Biochemist: The target is MIP18 family-like domain-containing protein: MAGTPEQPAVTTEVAPDATVKPEDVIEVLRQCFDPEIPVNIIDLGLVYDIAIKPARVDVKMTLTALGCPMAADVMADVRDHLLTLPGIADAGVDIVYEPVWTPERMSEEARWELGMV

The starting minibinder is: SERRRRERERKIRIIRFHVRLYGLPEEFGREVERLVRRAGFSREELERIIRRYARYNERALRMIERLVLELQ

Predicted structure:
């Protein structure tokens, strides 16, 4: 099902013996929101990479503003949500600044919600 | 109503995002927010605010103008 996505795809690496599926992780991440923008971090295109291991999920993501004072709060919220996945005992969140986030990374729905279409 | 108030506050957060994204002055954002919170503002009132900041990113100003007018 590799239809033409409206935004850059999240890079996903799944270990052979992992029991959690990428779509389950993505659904959990759709419950995590930017503190200023009323749009989830998946639709904003803030999530770059998801690595799934048998009992651990690691997420690489960015923020829309450099030096956001709420970065730690966002990371903690994402980690807490990941820990709700069945069978997950640990989770990591890494904030990266490369590649630089741009509005083109937002889903079509997010762009519509934000009045950019 | 409370639903309409929540929608208005949601739109204000979206406006703030655009102000930050396009490097518009924070004071412009505050003027627009004050106008939006009044409800019943005129197009002319909005246009006067936009004109005060006309030396800034015109595309961004027009996008924000469209967002605010959708509250009409």
């Amino acid at each position: 099902m590799a239809g033409t996505p409206e935004q850059p795809a999240v890079t996903t690496e799944v270990a052979p013996d992992a029991t959690v599926k990428p779509e389950d992780v993505i659904e959990v991440l759709r419950q995590c929101f930017d503190p200023e923008i009323p749009v989830n971090i998946i639709d904003l295109g803030l999530v770059y990479d998801i690595a799934i291991k048998p009992a651990r999920v690691d997420v690489k993501m960015t923020l829309t503003a450099l030096g956001c004072p709420m970065a730690a709060d966002v990371m903690a919220d994402v980690r807490d949500h990941l820990l709700t996945l069945p069978g997950i005992a640990d989770a990591g969140v890494d904030i990266v600044y490369e590649p630089v986030w741009t509005p083109e990374r937002m889903s079509e729905e997010a762009r519509w919600e934000l009045g950019m279409v | 109503s409370e639903r309409r108030r929540r929608e208005r506050e949601r739109k204000i957060r979206i406006i703030r995002f655009h102000v930050r994204l396009y490097g518009l002055p924070e004071e412009f954002g505050r003027e627009v927010e004050r106008l939006v919170r009044r409800a019943g503002f005129s197009r002319e009132e909005l246009e006067r605010i936009i004109r005060r900041y006309a030396r800034y990113n015109e595309r961004a100003l027009r996008m924000i103008e469209r967002l605010v007018l959708e509250l009409q």

Structural biologist: All the structures and binding changes here are computed predictions, not lab measurements.

Biochemist: Does H18→Y + L46→V + L67→A in the binder leave binding intact?

Structural biologist: No, it impairs predicted binding, so the start remains the running best. The edits fall in helices 1, 3 and 4, respectively. Neither design docks reliably, so contacts cannot explain the loss.

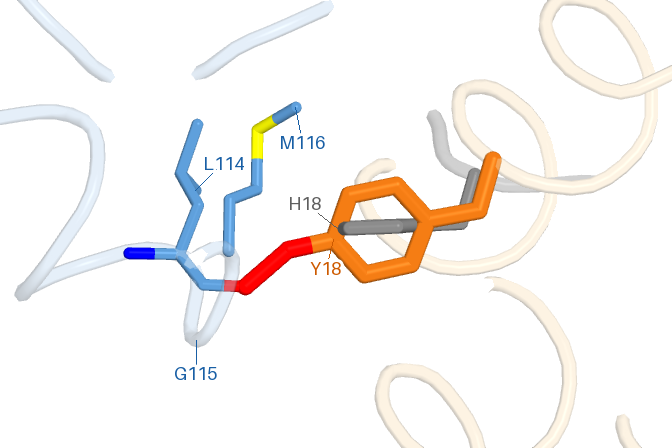
H18→Y near target L114, G115 and M116, with the old side chain gray, the new one orange and target residues blue. Throughout, dashed lines are the polar contacts of just the one model drawn; the text goes by what most predictions agree on, which may be fewer bonds.

Biochemist: Does the R20→W mutant gain or lose affinity?

Structural biologist: It gains predicted affinity and becomes the running best. The binder now has a defined placement, with W20 in helix 1 lying against target T64, A65, L66 and W101. A broad aromatic ring probably suits this largely nonpolar patch better than charged arginine.

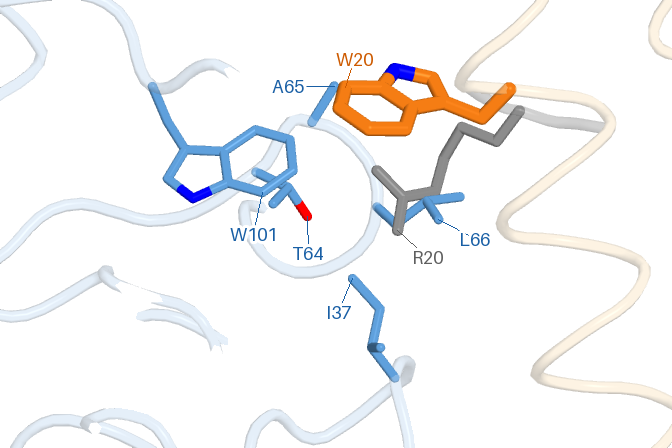
R20→W with target T64, A65, L66 and W101.

Biochemist: Does R13→K + F17→H + M63→R make this binder stickier?

Structural biologist: No, it is predicted to be far less sticky, with no settled placement. In the running best, R13 rests on target E36 and P38, F17 nestles among target I37, L66, W101, M106, L114 and M116, and M63 in helix 4 grazes target G115. Polar histidine may suit that greasy cluster poorly, though any of the edits could contribute.

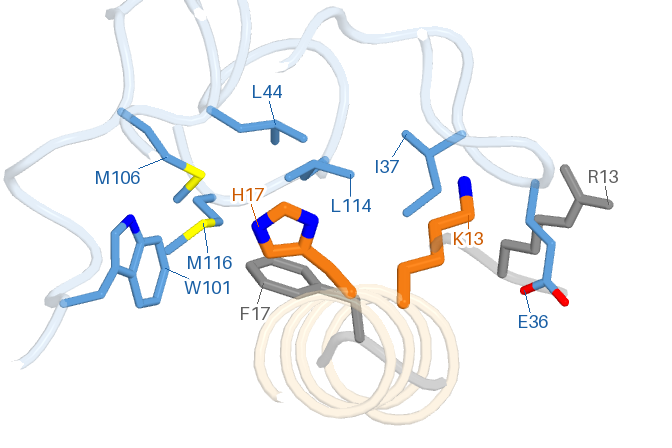
F17→H and R13→K with target E36, I37, W101, M106 and L114.

Biochemist: After R10→Q + R16→M + F17→R, how well does it bind?

Structural biologist: Much less well, according to the prediction, and its position becomes uncertain. Binder R10 and R16, both in helix 1, form salt bridges to target E113 and E36, respectively, which neutral replacements cannot keep. Arginine at 17 would also bring charge into a hydrophobic site.

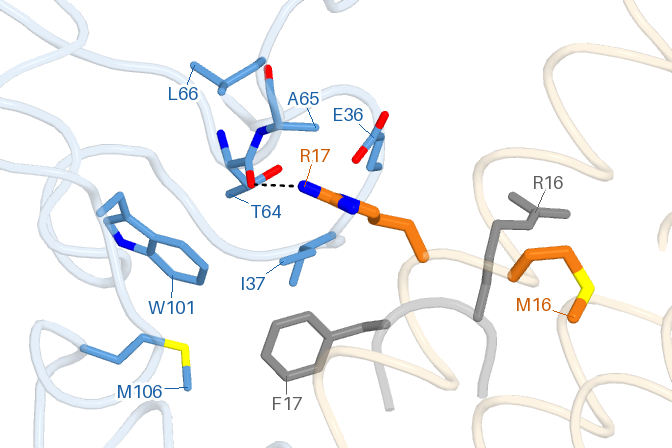
F17→R and R16→M with target E36, I37, L66 and W101.

Biochemist: What does R5→S + F17→Y + W20→K do to the strength of the complex?

Structural biologist: It greatly weakens the modelled complex, leaving no dependable arrangement. Binder R5 in helix 1 has no lasting target contact, so the aromatic positions are likelier causes. Tyrosine adds a hydroxyl to a nonpolar site, and lysine removes the ring that meets target L66 and W101.

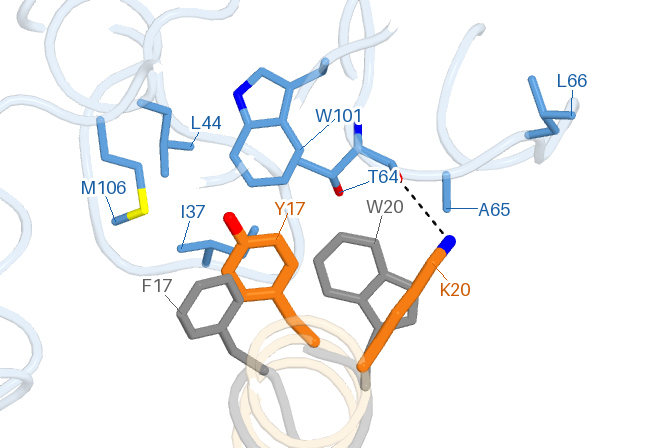
F17→Y and W20→K with target I37, T64, A65, L66 and W101.

Biochemist: Does E26→P leave binding intact?

Structural biologist: Yes, predicted binding is essentially untouched. Neither glutamate nor proline at this helix 2 position steadily engages the target. The running best keeps E26.

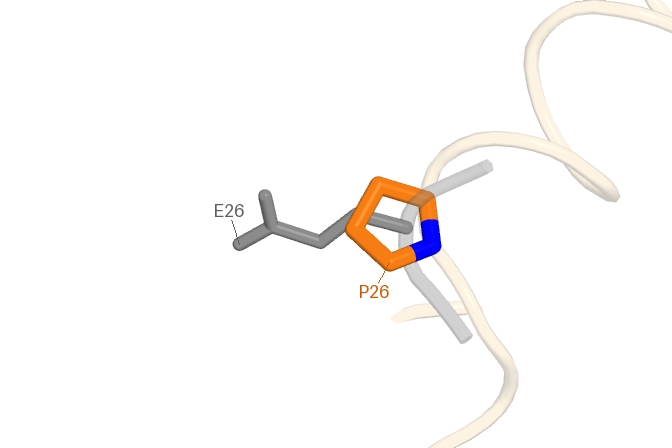
E26→P, with no target residue close enough to draw.

Biochemist: Does E65→R gain or lose affinity compared with the running best?

Structural biologist: Neither; computed affinity is conserved, and the edit is not kept. This helix 4 position has no regular target partner with either charge, which probably explains the tolerance.

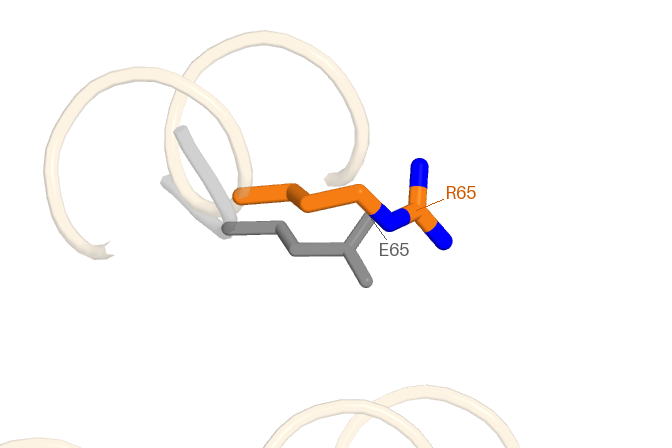
E65→R, with no target residue within drawing range.

Biochemist: Does R13→K + I14→V + H18→P make the binder stickier?

Structural biologist: No, it is expected to be far less sticky, and it no longer docks convincingly. Before the edits, binder R13 meets target E36 and P38, I14 sits against target P38 and L114, and H18 hydrogen-bonds to the backbone of target L114. Valine has less reach and proline can disrupt helix 1, but these effects cannot be separated from the lysine's.

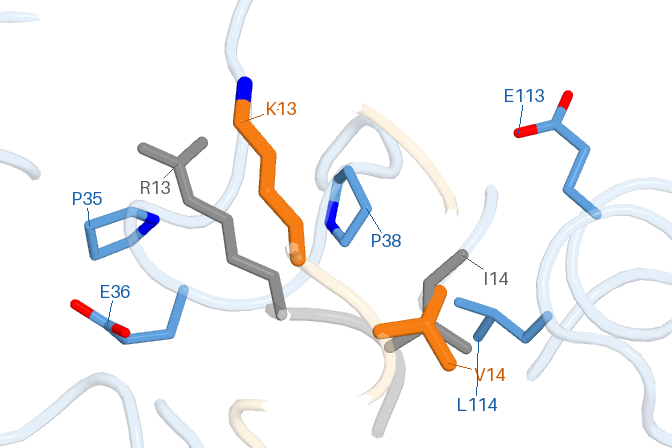
I14→V and R13→K, overlaid on the earlier design's pose, with target E36, P38 and L114.

Biochemist: How well does it bind after R10→S + R16→M + F17→Y?

Structural biologist: Probably far less well; the prediction finds no clear binding position. The binder gives up the arginines that pair with target E113 and E36. Burying tyrosine's hydroxyl where F17 meets target I37 and M106 may add a further cost.

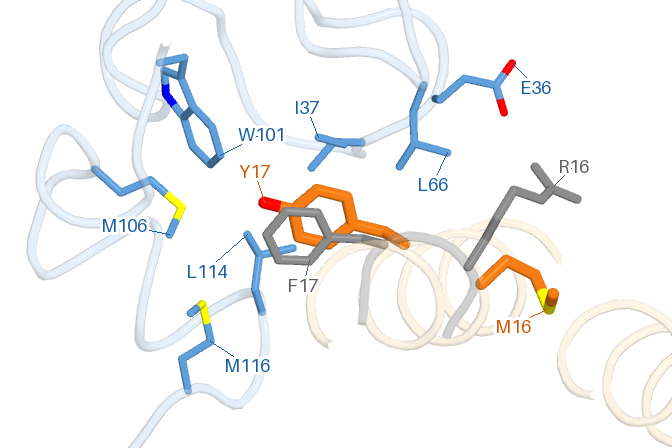
F17→Y and R16→M, overlaid on the earlier pose, with target E36, I37, W101 and M106.

Biochemist: What does R10→L + R13→F + F17→K do to the complex?

Structural biologist: It sharply weakens the predicted complex and leaves the docking unresolved. Binder R10 and R13 lose their charges beside acidic target E113 and E36, while position 17 gains one amid hydrophobic residues. Both patches plausibly receive chemistry that suits the other.

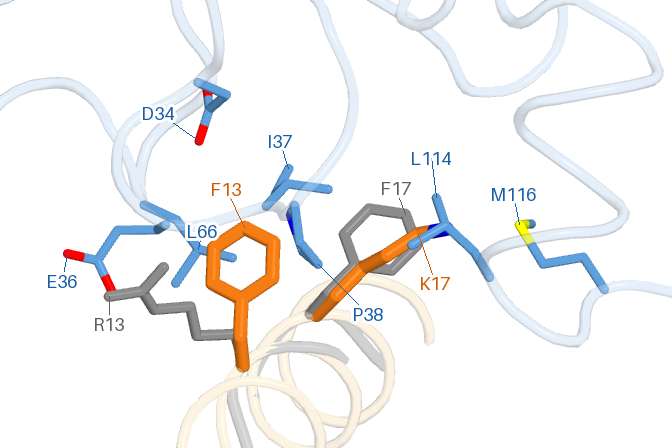
F17→K and R13→F, overlaid on the earlier pose, with target E36, I37, P38 and L114.

Biochemist: Does H18→L + V36→I + E58→P leave binding intact?

Structural biologist: Yes, and it greatly improves predicted binding, so all three edits enter the running best. Binder position 18 trades a hydrogen bond to the target's L114 backbone for nonpolar packing against target M116. Binder R10 also gains a hydrogen bond to the backbone of target P38. Positions 36 in helix 2 and 58 in helix 4 have no steady target contact before or after. Leucine is the tempting explanation, but the others could help by shaping the fold.

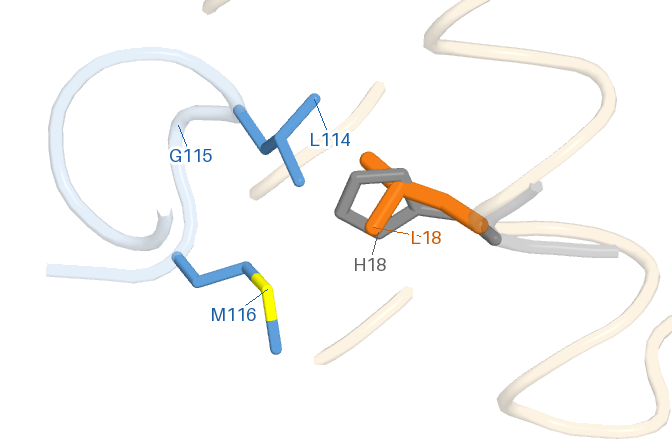
H18→L with target L114, G115 and M116.

Biochemist: Does the R52→K mutant gain or lose affinity?

Structural biologist: Neither; predicted affinity holds about level. The edit preserves a positive charge in helix 3, where neither side chain consistently reaches the target. R52 stays.

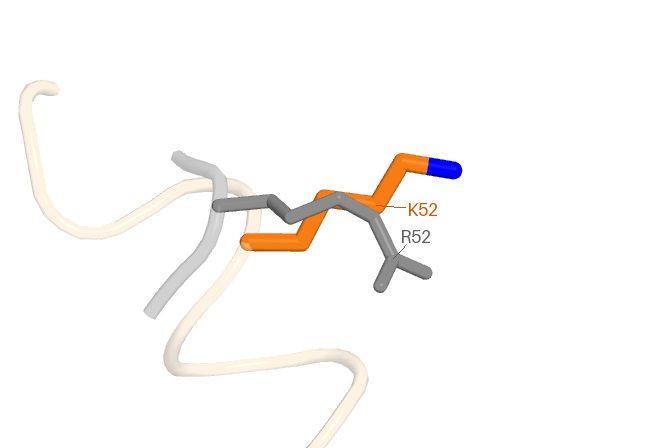
R52→K, with no target residue near enough to show.

Biochemist: Is the binder stickier with R13→E + F17→K + W20→M?

Structural biologist: No, it is modelled as far less sticky, without a reliable placement. In the running best, R13 now hydrogen-bonds to the backbone of target D34, P35 and E36. Glutamate cannot donate those bonds and may be repelled by that acidic loop. Both binder rings contacting target L66 and W101 disappear too.

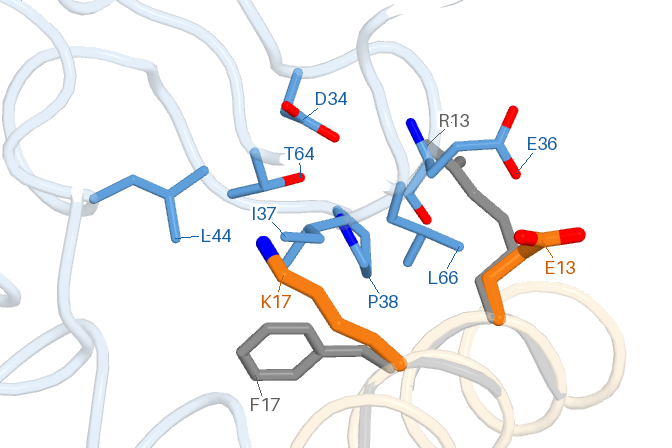
F17→K and R13→E, overlaid on the earlier pose, with target D34, E36, I37 and L66.

Biochemist: After R13→L + M63→N + L67→M, how well does it bind?

Structural biologist: Less well in the prediction, although it still docks. Binder L13 keeps contact with target P38 but loses arginine's backbone hydrogen bonds. In helix 4, position 63 exchanges packing against target M116 for a hydrogen bond to the backbone of target G115. M67 leans on target L114, whereas L67 only brushes it and G115.

Elsewhere, binder F17 and L21 pick up target M116 as L18 loses it, Y22 bonds to the backbone of target V117, and W20 loses target T64. The new contacts apparently fail to compensate, and the running best stands.

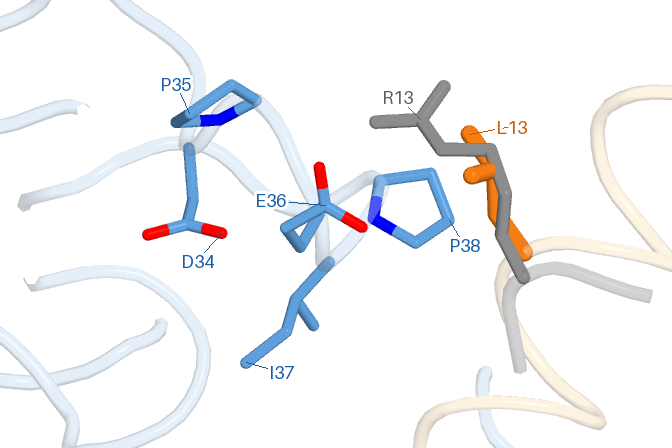
R13→L with target D34, P35, E36, I37 and P38.

Biochemist: What does R13→H + I14→M + W20→K do to the strength of the complex?

Structural biologist: It is predicted to weaken it severely, with no clear docking left. Histidine may be too short for R13's bonds to the target loop, methionine reshapes the contact with target P38 and L114, and lysine puts a charge where W20 covers a mostly nonpolar surface.

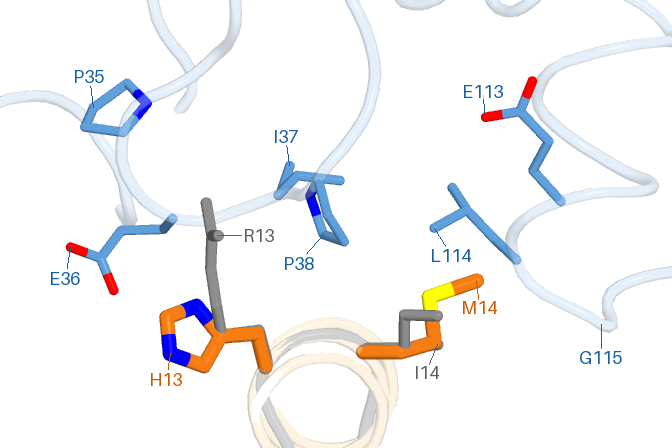
I14→M and R13→H, overlaid on the earlier pose, with target P35, E36, P38 and L114.

Biochemist: Does N57→D + R59→E + L67→G leave binding intact?

Structural biologist: Yes, and it improves computed binding, making this the running best. None of the new side chains steadily touches the target, nor does the original N57 in a binder loop. In helix 4, R59's glancing contact with target M116 goes, as do L67's with target L114 and G115. Meanwhile, binder M63 gains packing against target G115, and binder R66 hydrogen-bonds to that glycine's backbone. Helix 4 may settle more favorably, but no single edit can take the credit.

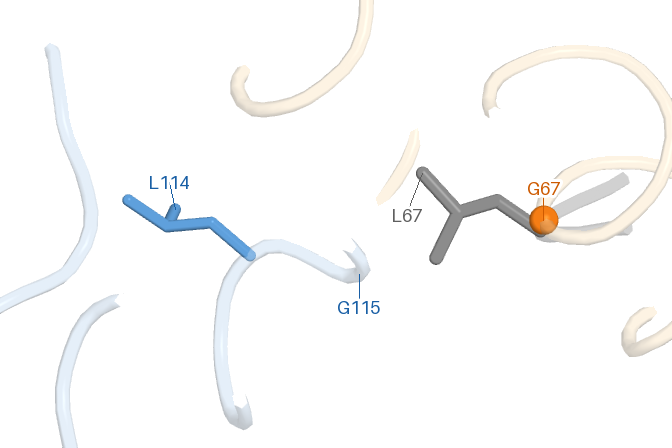
L67→G with target L114 and G115.

Biochemist: Does I14→R + W20→K + R66→K gain or lose affinity?

Structural biologist: It loses a great deal of predicted affinity, along with a defined placement. Charges replace binder I14, against target P38 and L114, and W20, against the patch around target L66. The shorter K66 might also miss the bond to target G115.

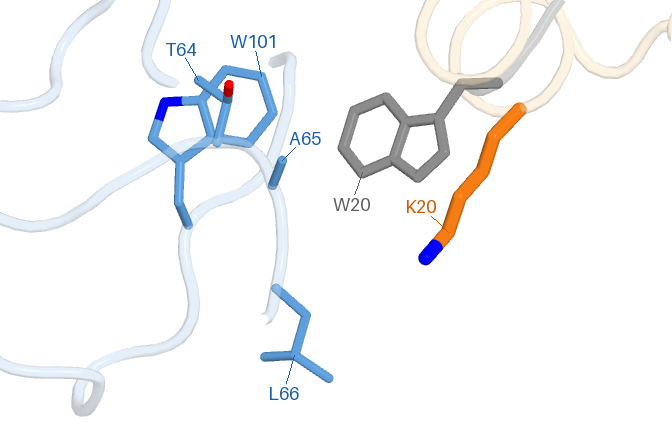
W20→K with target T64, A65, L66 and W101.

Biochemist: Does R13→S + I14→F + W20→F make the binder stickier?

Structural biologist: No, far less sticky by prediction, and its position is uncertain. Serine probably cannot reach the backbone of target P35 and E36, F14 may crowd target P38 and L114, and F20 offers less surface than tryptophan. Keeping position 20 aromatic is not enough in this combination.

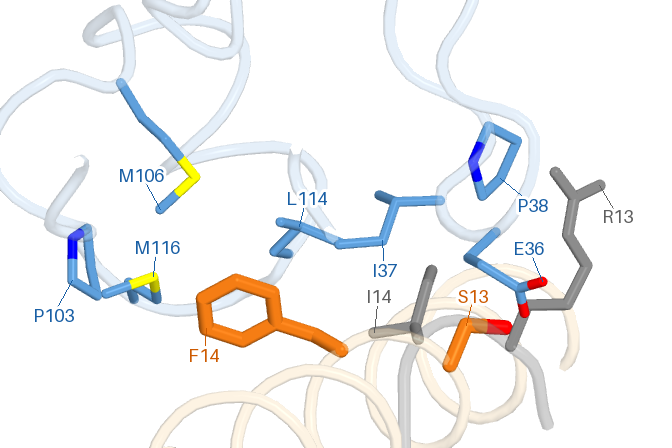
I14→F and R13→S with target E36, I37, P38 and L114.

Biochemist: Which design is best overall?

Structural biologist: The one carrying H18→L + R20→W + V36→I + N57→D + E58→P + R59→E + L67→G. It is predicted to bind far better than the start, with a confidently modelled interface.

Its sequence is: SERRRRERERKIRIIRFLVWLYGLPEEFGREVERLIRRAGFSREELERIIRRYARYDPEALRMIERGVLELQ

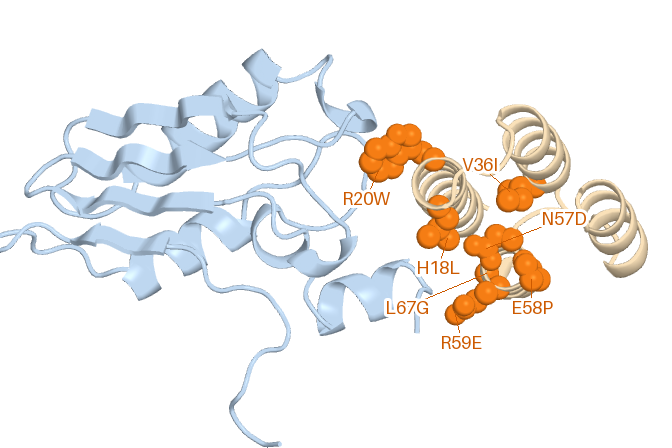
The whole final complex, with the target pale blue, the binder pale orange and side chains that differ from the start as orange spheres.

Biochemist: What does this target want from a binder?

Structural biologist: The predictions favor a hydrophobic face on helix 1. Tryptophan at 20, over target T64, A65, L66 and W101, is the only gain traced to a single edit. Beside it, binder F17 fits among target I37, L66, W101, M106 and L114. Aliphatic side chains complete the face: I14 on target P38 and L114, L18 on target M116, and L21 on target P103.

At the edge they favor arginines, with R10 pairing with target E113 and R13 bonding to the backbone of target P35 and E36. Helix 4 adds M63 against target G115 and M116, and R66 bonded to the target's G115 backbone.

They argue against charged or polar replacements at binder positions 14, 17 and 20, and against giving up R10 or R13, though these warnings rest mostly on combined edits. The single edits away from the interface, at 26, 52 and 65, offer no predicted advantage.